# Design review: a minibinder against a bacterial PD-(D/E)XK nuclease domain-containing protein

Target sequence: MGPERKAEIVTESNVLQLVPPPRQLPELISAMRSWDPGGIGAWVLATQAQLPLTAEECRLLAQKMETVELSALEFERVIALVGLSLGLDCRRRLTVGKTIYGKDREVDVLFRDARNGNRLAVEAKYQRVTGTADEKLPYAVLNLATLPLPGVIVYGGGGFHQGALHWLCANTRATDICRLADWLTVFFAL

Starting binder sequence: MTWKELMREHEKFKAKHGKNSLAFVIEGNLSHFEGKEPKDFTAKDRKKFRKAVKFAESKNERTGGLYADAVRALREFLRDVEEEGRR

Co-folded model of the target and the binder:
């Protein structure tokens, strides 16, 4: 029996965080799929054939996200929704391992493939306008490397500097939210 | 093309381009088929591998062909997988 007792302690209360409230789900789908130039929506529309969502859902998402900005929490819920729609188990806000400074680490989203138990931790990075989040990417990459399981950074919002995103994608598992469904499908061989 | 030859090409891709997200995600996918030759792919395996090749193709297009060598190797192996599936 490996170290799974510490790394895999998951309370049943965390399961409720994996199911977005019914009132928010259609709006989050719509928000994710409707972003256009510089945002997630244009990418979602460009890759809709690879997403689990229908073409009509993509059109409705495109319409809604022109008027909606996501909070960081809403962005995490969209990530969870994508994994759930692919058939993955999903839990949010779990303590898994430690940071590089030895503090308990809470991952934003954890996916699990029920077929084989393979897991993937997600760190969400959302920035709508240019800000200081670019400077935090190296720290996130270092912290992902310390996890006892694979990790990925999922980014969105359109506000990250392109050089920072190029660096990020060269140094860790990373994808924008628009490509996440395809990325997960490939990673888990779904 | 054999599984070993595909992995050799994948290692060349990683060496040429350094660490990158495409290499990492493709490596994850390939681990599900470790040691399988084209004749050993099931219909489900072929479907899953096709998706990985299409993902790599999309990434290659979006980067203006930066990953053409990786896509070529994946397509070549997929071609053999598809040929064996038609036997």
């Amino acid at each position: 029996m490996g170290p799974e007792r510490k790394a895999e302690i998951v309370t049943e209360s965390n399961v409720l965080q994996l199911v977005p409230p019914p009132r928010q789900l259609p709006e989050l789908i719509s928000a994710m799929r409707s972003w256009d130039p510089g945002g997630i929506g244009a990418w979602v529309l460009a890759t809709q054939a690879q997403l689990p969502l229908t073409a009509e859902e993509c059109r409705l998402l495109a319409q809604k996200m022109e008027t909606v900005e996501l909070s960081a929490l809403e962005f995490e819920r969209v990530i969870a929704l994508v994994g759930l729609s692919l058939g993955l188990d999903c839990r949010r806000r779990l303590t898994v391992g430690k940071t590089i400074y030895g503090k308990d680490r809470e991952v934003d989203v954890l996916f699990r493939d029920a077929r084989n138990g393979n897991r993937l931790a997600v760190e969400a990075k959302y920035q709508r306008v240019t800000g200081t989040a670019d400077e935090k990417l190296p720290y996130a990459v270092l912290n992902l490397a310390t996890l006892p399981l694979p990790g990925v950074i999922v980014y969105g919002g359109g506000g990250f500097h392109q050089g920072a995103l190029h660096w990020l994608c060269a140094n860790t598992r990373a994808t924008d939210i628009c490509r996440l469904a395809d990325w997960l499908t490939v990673f888990f061989a779904l | 093309m054999t599984w070993k030859e595909l992995m050799r090409e994948h290692e060349k891709f990683k060496a040429k381009h350094g660490k990158n997200s495409l290499a990492f995600v493709i490596e994850g996918n390939l681990s599900h088929f470790e040691g399988k030759e084209p004749k050993d792919f099931t219909a489900k395996d072929r479907k899953k591998f096709r998706k990985a090749v299409k993902f790599a193709e999309s990434k290659n297009e979006r980067t203006g062909g930066l990953y053409a060598d990786a896509v070529r190797a994946l397509r070549e192996f997929l071609r053999d997988v598809e040929e064996e599936g038609r036997r």

All structures and outcomes described here are computed predictions, and none has been verified by measurement.

## Design 1: H32V/F55E

The binder's loop residue H32 rests against target F188 and A189, while F55, in helix 3, lies on target D182, W183 and V186. The binder bearing H32V/F55E is predicted to stick to the target worse than the running best, the starting design. No reliable pose emerges. Glutamate probably suits a greasy patch beside acidic D182 poorly, but either substitution could be responsible.

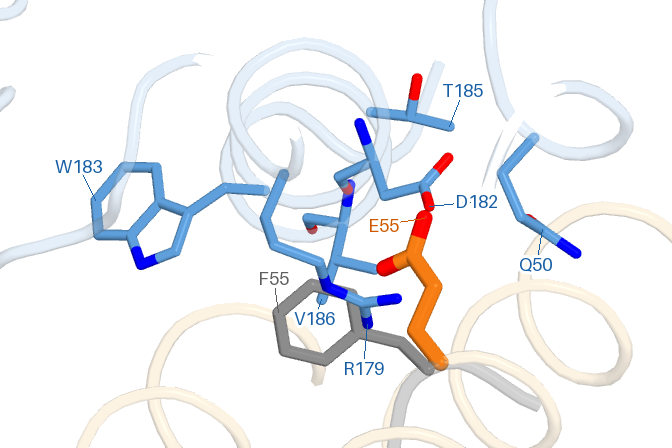
F55E overlaid on the earlier pose near target D182, W183 and V186, with the old side chain gray, the new one orange and target residues blue. The close-ups each come from a single predicted structure, whose polar contacts are dashed; the text follows the consensus of the predictions, so the two can differ.

## Design 2: N29R

Binder loop residue N29 touches target V186 and hydrogen-bonds to its backbone. Per the model, binding after N29R moves downward relative to the running best. The binder's placement becomes uncertain. Arginine may be too long to reproduce asparagine's close backbone contact.

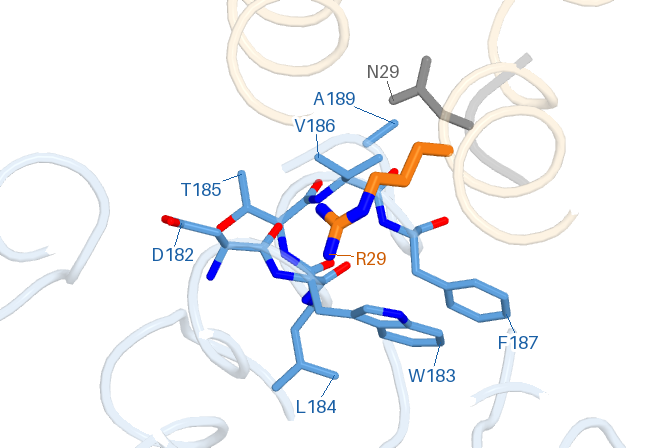
N29R overlaid on the earlier pose near target V186, F187 and A189.

## Design 3: K48I

K48, in binder helix 3, lies against target A189 and L190, with its positive charge near target R115. The predicted affinity conferred by K48I far exceeds that of the running best, and the substitution is carried forward.

I48 keeps the A189 contact and the pose shifts. Binder K51 gains a salt bridge to target D182 and binder F55 reaches target R179, although binder K44 now approaches R115. Isoleucine likely relieves repulsion at position 48 while suiting the nonpolar surface.

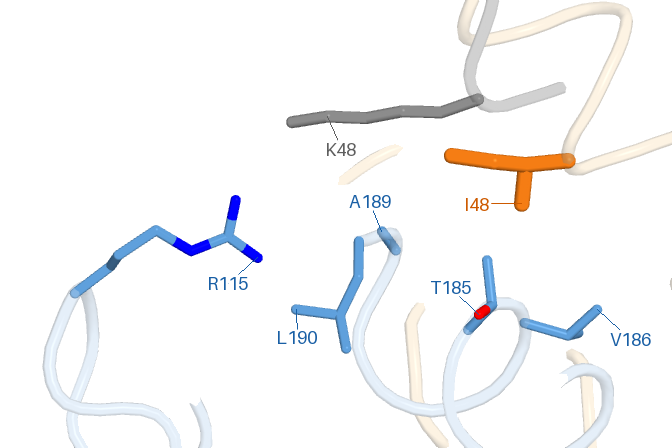
K48I beside target R115, A189 and L190.

## Design 4: K59M/L66F

K59, in binder helix 3, hydrogen-bonds to the backbone of target C169 and T172, and L66, in helix 4, grazes target A170. The K59M/L66F pair sharply reduces predicted affinity. The model cannot place this binder reliably. Methionine's inability to donate lysine's hydrogen bonds is a plausible cause, though the bulkier F66 may contribute.

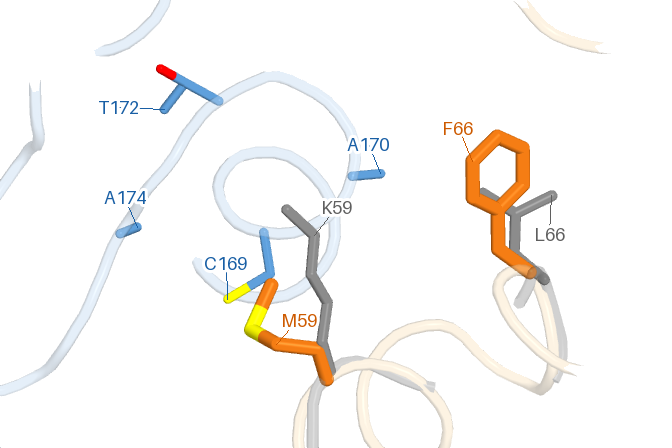
K59M/L66F overlaid on the earlier pose near target C169, A170 and T172.

## Design 5: N29V

In the running best, binder N29 still hydrogen-bonds to the backbone of target V186. N29V is worth a look, because it greatly impairs modelled binding. No trustworthy pose results. Valine has no polar side-chain group, so this loop position probably depends on asparagine's amide as well as its compact size.

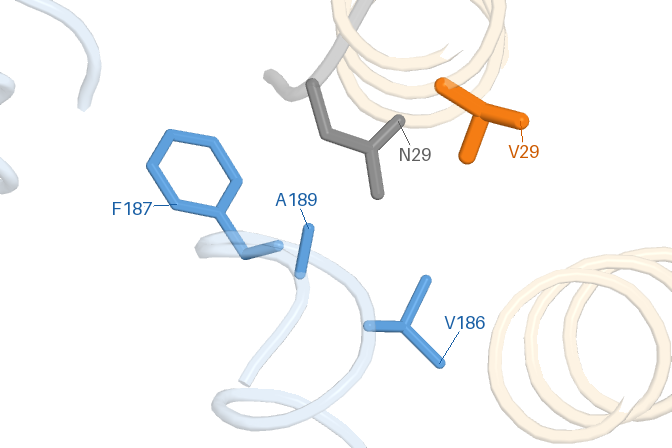
N29V overlaid on the earlier pose near target V186, F187 and A189.

## Design 6: G28I/H32I

In the same binder loop, G28 brushes target N118 and F187, and H32 leans on target A189. Introduce G28I/H32I and what you get is a steep decline in predicted binding. The bound arrangement is uncertain. Branched side chains may distort or crowd the loop, but their separate effects are unknown.

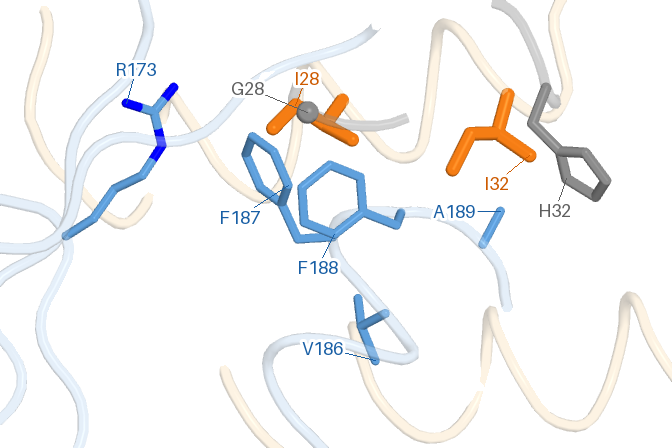
G28I/H32I overlaid on the earlier pose near target F187, F188 and A189.

## Design 7: A52L

A52, in binder helix 3, sits against target V186. The binder bearing A52L is expected to stick far worse than the running best. It has no dependable pose. Leucine is also nonpolar, so size is the likely problem: the helix seems to approach too closely to accommodate it.

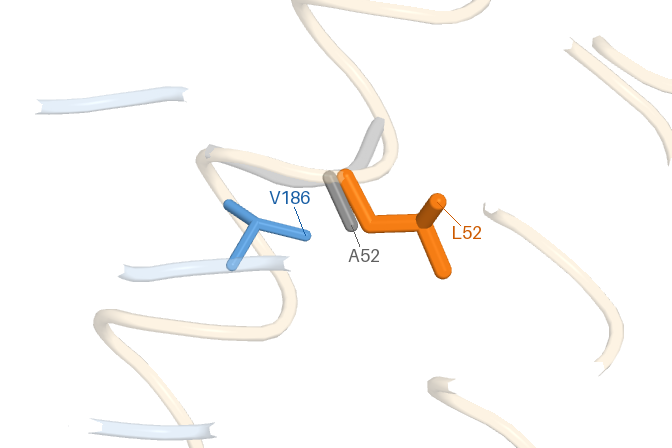
A52L overlaid on the earlier pose near target V186.

## Design 8: F55Y

The ring of binder F55 spans R179, D182, W183 and V186 on a target helix. Computed binding after F55Y moves far downward relative to the running best.

Y55 touches and hydrogen-bonds to W183 but gives up the other contacts, and binder S58 loses its hydrogen bond to R179. Accommodating the hydroxyl apparently costs more in packing than the new bond returns.

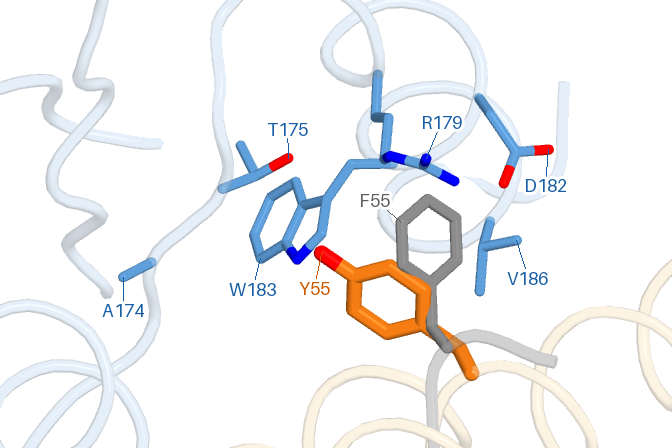
F55Y among target R179, D182, W183 and V186.

## Design 9: K44L

K44, in binder helix 3, contacts target L190 and lies near the like charge of target R115. The predicted affinity conferred by K44L trails that of the running best by a wide margin. L44 makes no lasting contact with the target. Lysine's reach to L190 probably outweighs any repulsion from R115.

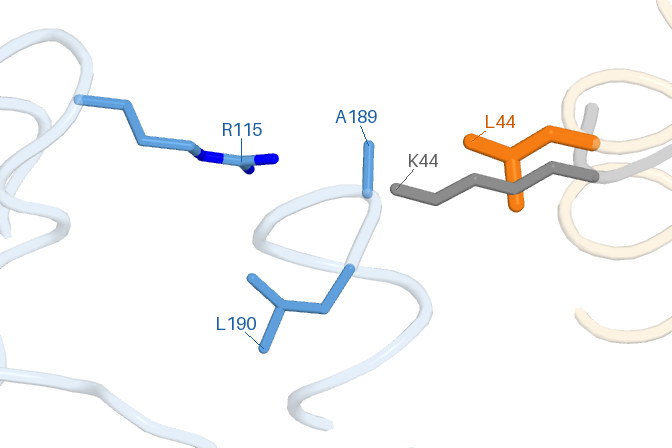
K44L near target R115, A189 and L190.

## Design 10: G28N/Y67F

Binder G28 lightly touches target N118 and F187, and Y67, in binder helix 4, skims target C169 and A170. The G28N/Y67F pair is roughly neutral with respect to predicted affinity and is not carried forward.

N28 settles against F187, while F67 only grazes C169. Binder N29 and R62 gain contacts with target V186 and L165, respectively. Both substitutions seem tolerated, unless their effects cancel.

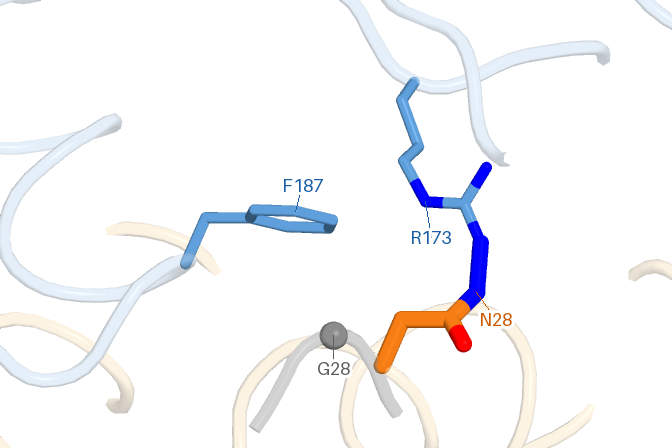
G28N near target R173 and F187.

## Design 11: N20L/E27L

Binder loop residue N20 touches target A170 and N171 and hydrogen-bonds to their backbone, while E27, also in a loop, just reaches target R173. N20L/E27L is worth a look, because it improves predicted binding. Both substitutions join K48I in the running best.

L20 has no persistent target contact, and L27 merely brushes target V186 and F187. Binder N29, however, now lies against target F188 and hydrogen-bonds to its backbone. The benefit may come indirectly from reseating that loop, and neither substitution can take sole credit.

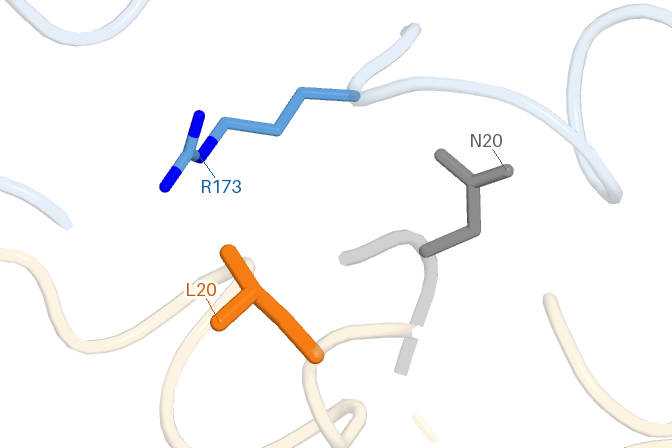
N20L near target R173, with the old binder overlaid on the new pose.

## Design 12: S58D/R62H

In binder helix 3, S58 hydrogen-bonds to target R179. Binder R62 sits near that same arginine and hydrogen-bonds to target Y155 and, through its own backbone, to target H166. Introduce S58D/R62H and what you get is a decline in modelled binding.

D58 forms a salt bridge with R179, and H62 rests on H166 without the former hydrogen bonds. Binder A52 gains contact with target V186, while binder T63 leaves target C169. The losses may outweigh the improved charge pairing, though neither substitution is tested alone.

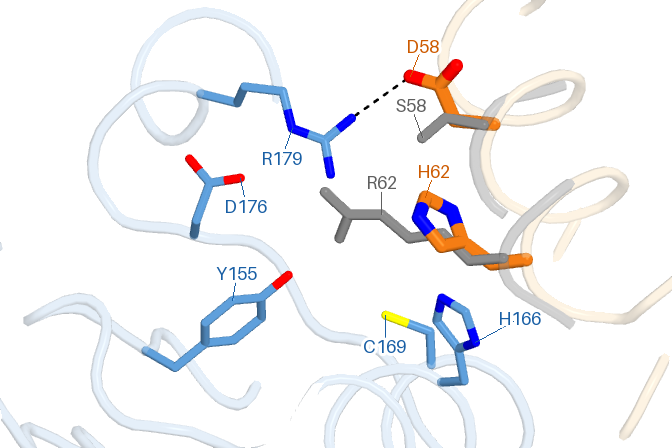
S58D/R62H beside target Y155, H166 and R179.

## Design 13: F55M/K59W

Binder F55 covers target R179, D182, W183 and V186, and binder K59 bonds to the backbone of target C169 and T172. The binder bearing F55M/K59W is predicted to stick much worse than the running best.

M55 loses R179, and W59 touches C169 without hydrogen bonding. The pose shifts, and despite new packing elsewhere, binder N29 loses its bonds to target F187 and F188. Changes in helix 3 thus appear able to dislodge the loop.

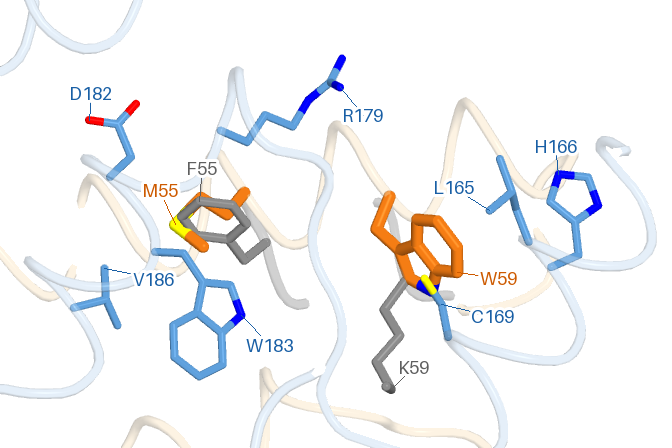
F55M/K59W near target C169, R179, W183 and V186.

## Design 14: N29H/K59M

Binder N29 hydrogen-bonds to the target backbone at F187 and F188, as binder K59 does at C169 and T172. Per the model, binding after N29H/K59M drops far below the running best. No credible pose remains, possibly because both backbone attachments are disturbed together.

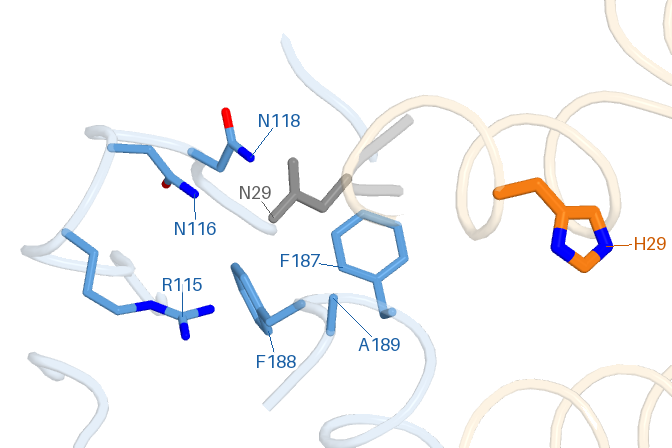
N29H overlaid on the earlier pose near target F187, F188 and A189.

## Design 15: I48K

Binder I48 rests on target A189, and I48K restores the starting lysine. The expected affinity conferred by I48K falls far short of the running best. The pose becomes unreliable, consistent with renewed repulsion from target R115. The leucines at binder positions 20 and 27 apparently cannot compensate.

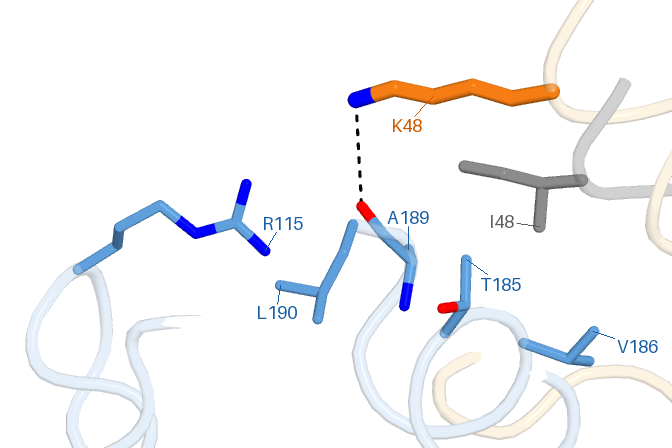
I48K beside target R115, A189 and L190.

## Design 16: N29V/K59H

Besides bonding to the target backbone, binder N29 lies against target F188 and A189, and binder K59 against target C169. The N29V/K59H pair strongly reduces computed affinity.

V29 touches only target V186. H59 keeps the bond to C169 but misses target T172, and binder F24 gains contact with target R173. The new packing seems a poor replacement for the lost hydrogen bonds.

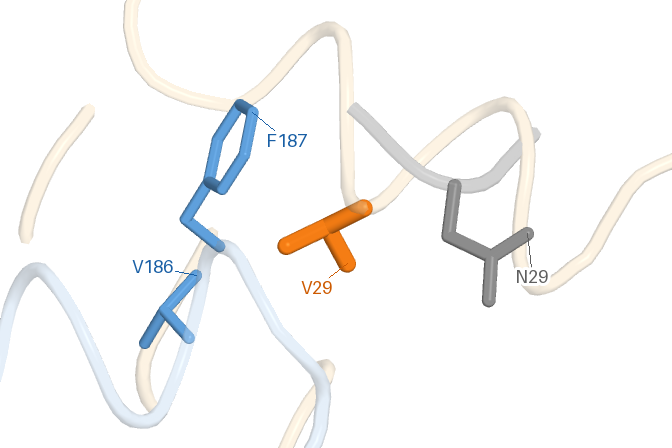
N29V near target V186 and F187, with the old binder overlaid on the new pose.

## Design 17: K59E

Binder K59 donates hydrogen bonds to the backbone of target C169 and T172. K59E is worth a look, because it severely impairs predicted binding.

E59 instead forms a salt bridge with target R179, the pose shifts, and binder N29 trades its bonds to target F187 and F188 for contact with V186. Glutamate cannot donate to backbone carbonyls, which likely removes an anchor that holds the binder in register.

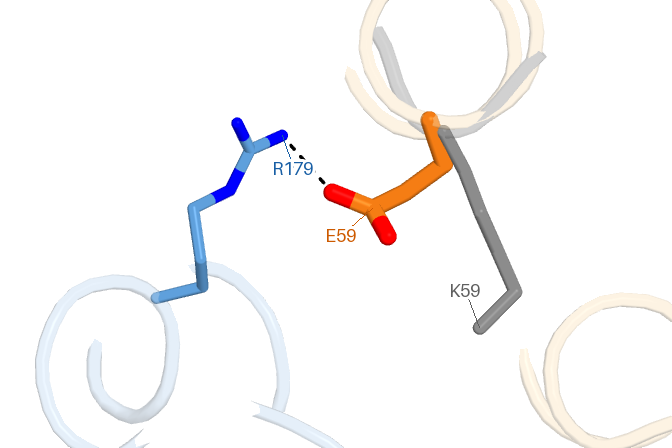
K59E near target R179, with the old binder overlaid on the new pose.

## Design 18: L20A

Binder loop residue L20 has no consistent partner on the target. Introduce L20A and what you get is a decline in predicted binding. A20 likewise has no stable contact, and binder A52 gains one with target V186. The contacts do not explain this result.

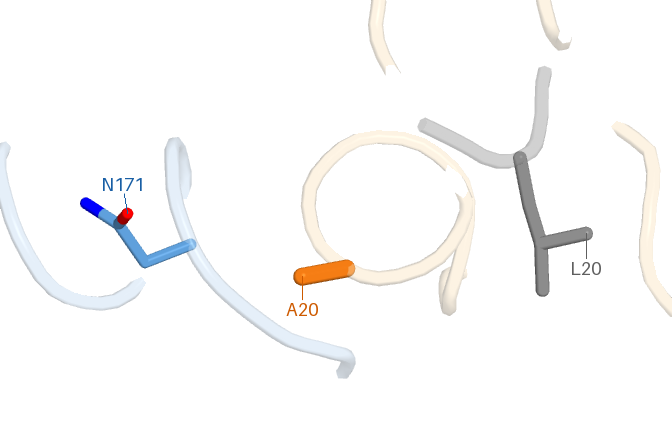
L20A near target N171, with the old binder overlaid on the new pose.

## The overall best design

Design 11, which carries N20L/E27L/K48I, is the overall best. Its interface is modelled with confidence, and it is predicted to bind far better than the starting design.

Final binder sequence: MTWKELMREHEKFKAKHGKLSLAFVILGNLSHFEGKEPKDFTAKDRKIFRKAVKFAESKNERTGGLYADAVRALREFLRDVEEEGRR

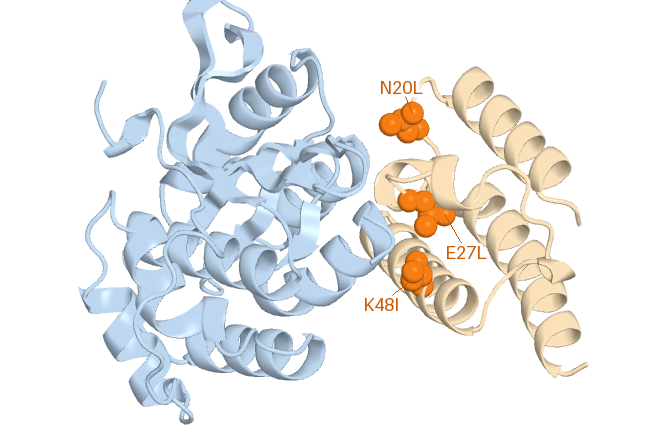
The whole final complex, with the target pale blue, the binder pale orange and the N20L/E27L/K48I side chains as orange spheres.

## What this target wants from a binder

The predictions favor an interface carried by binder helix 3 and the loop around N29. Along the helix, they favor isoleucine at 48 against target A189, a small residue at 52 beside target V186, and phenylalanine at 55 across target R179, D182, W183 and V186.

The preferred polar residues engage the target's backbone: asparagine at binder position 29 with F187 and F188, lysine at 59 with C169 and T172, and lysine at 44 with L190. Binder S58 and R62 are best kept as a pair, as are L20 and L27, although the leucines make little direct contact.

The predictions argue against lysine at binder position 48, added bulk at 52, a ring hydroxyl at 55, paired isoleucines at 28 and 32, and replacing N29 or K59. They also disfavor gaining a hydrogen bond or salt bridge at the expense of existing packing and backbone bonds.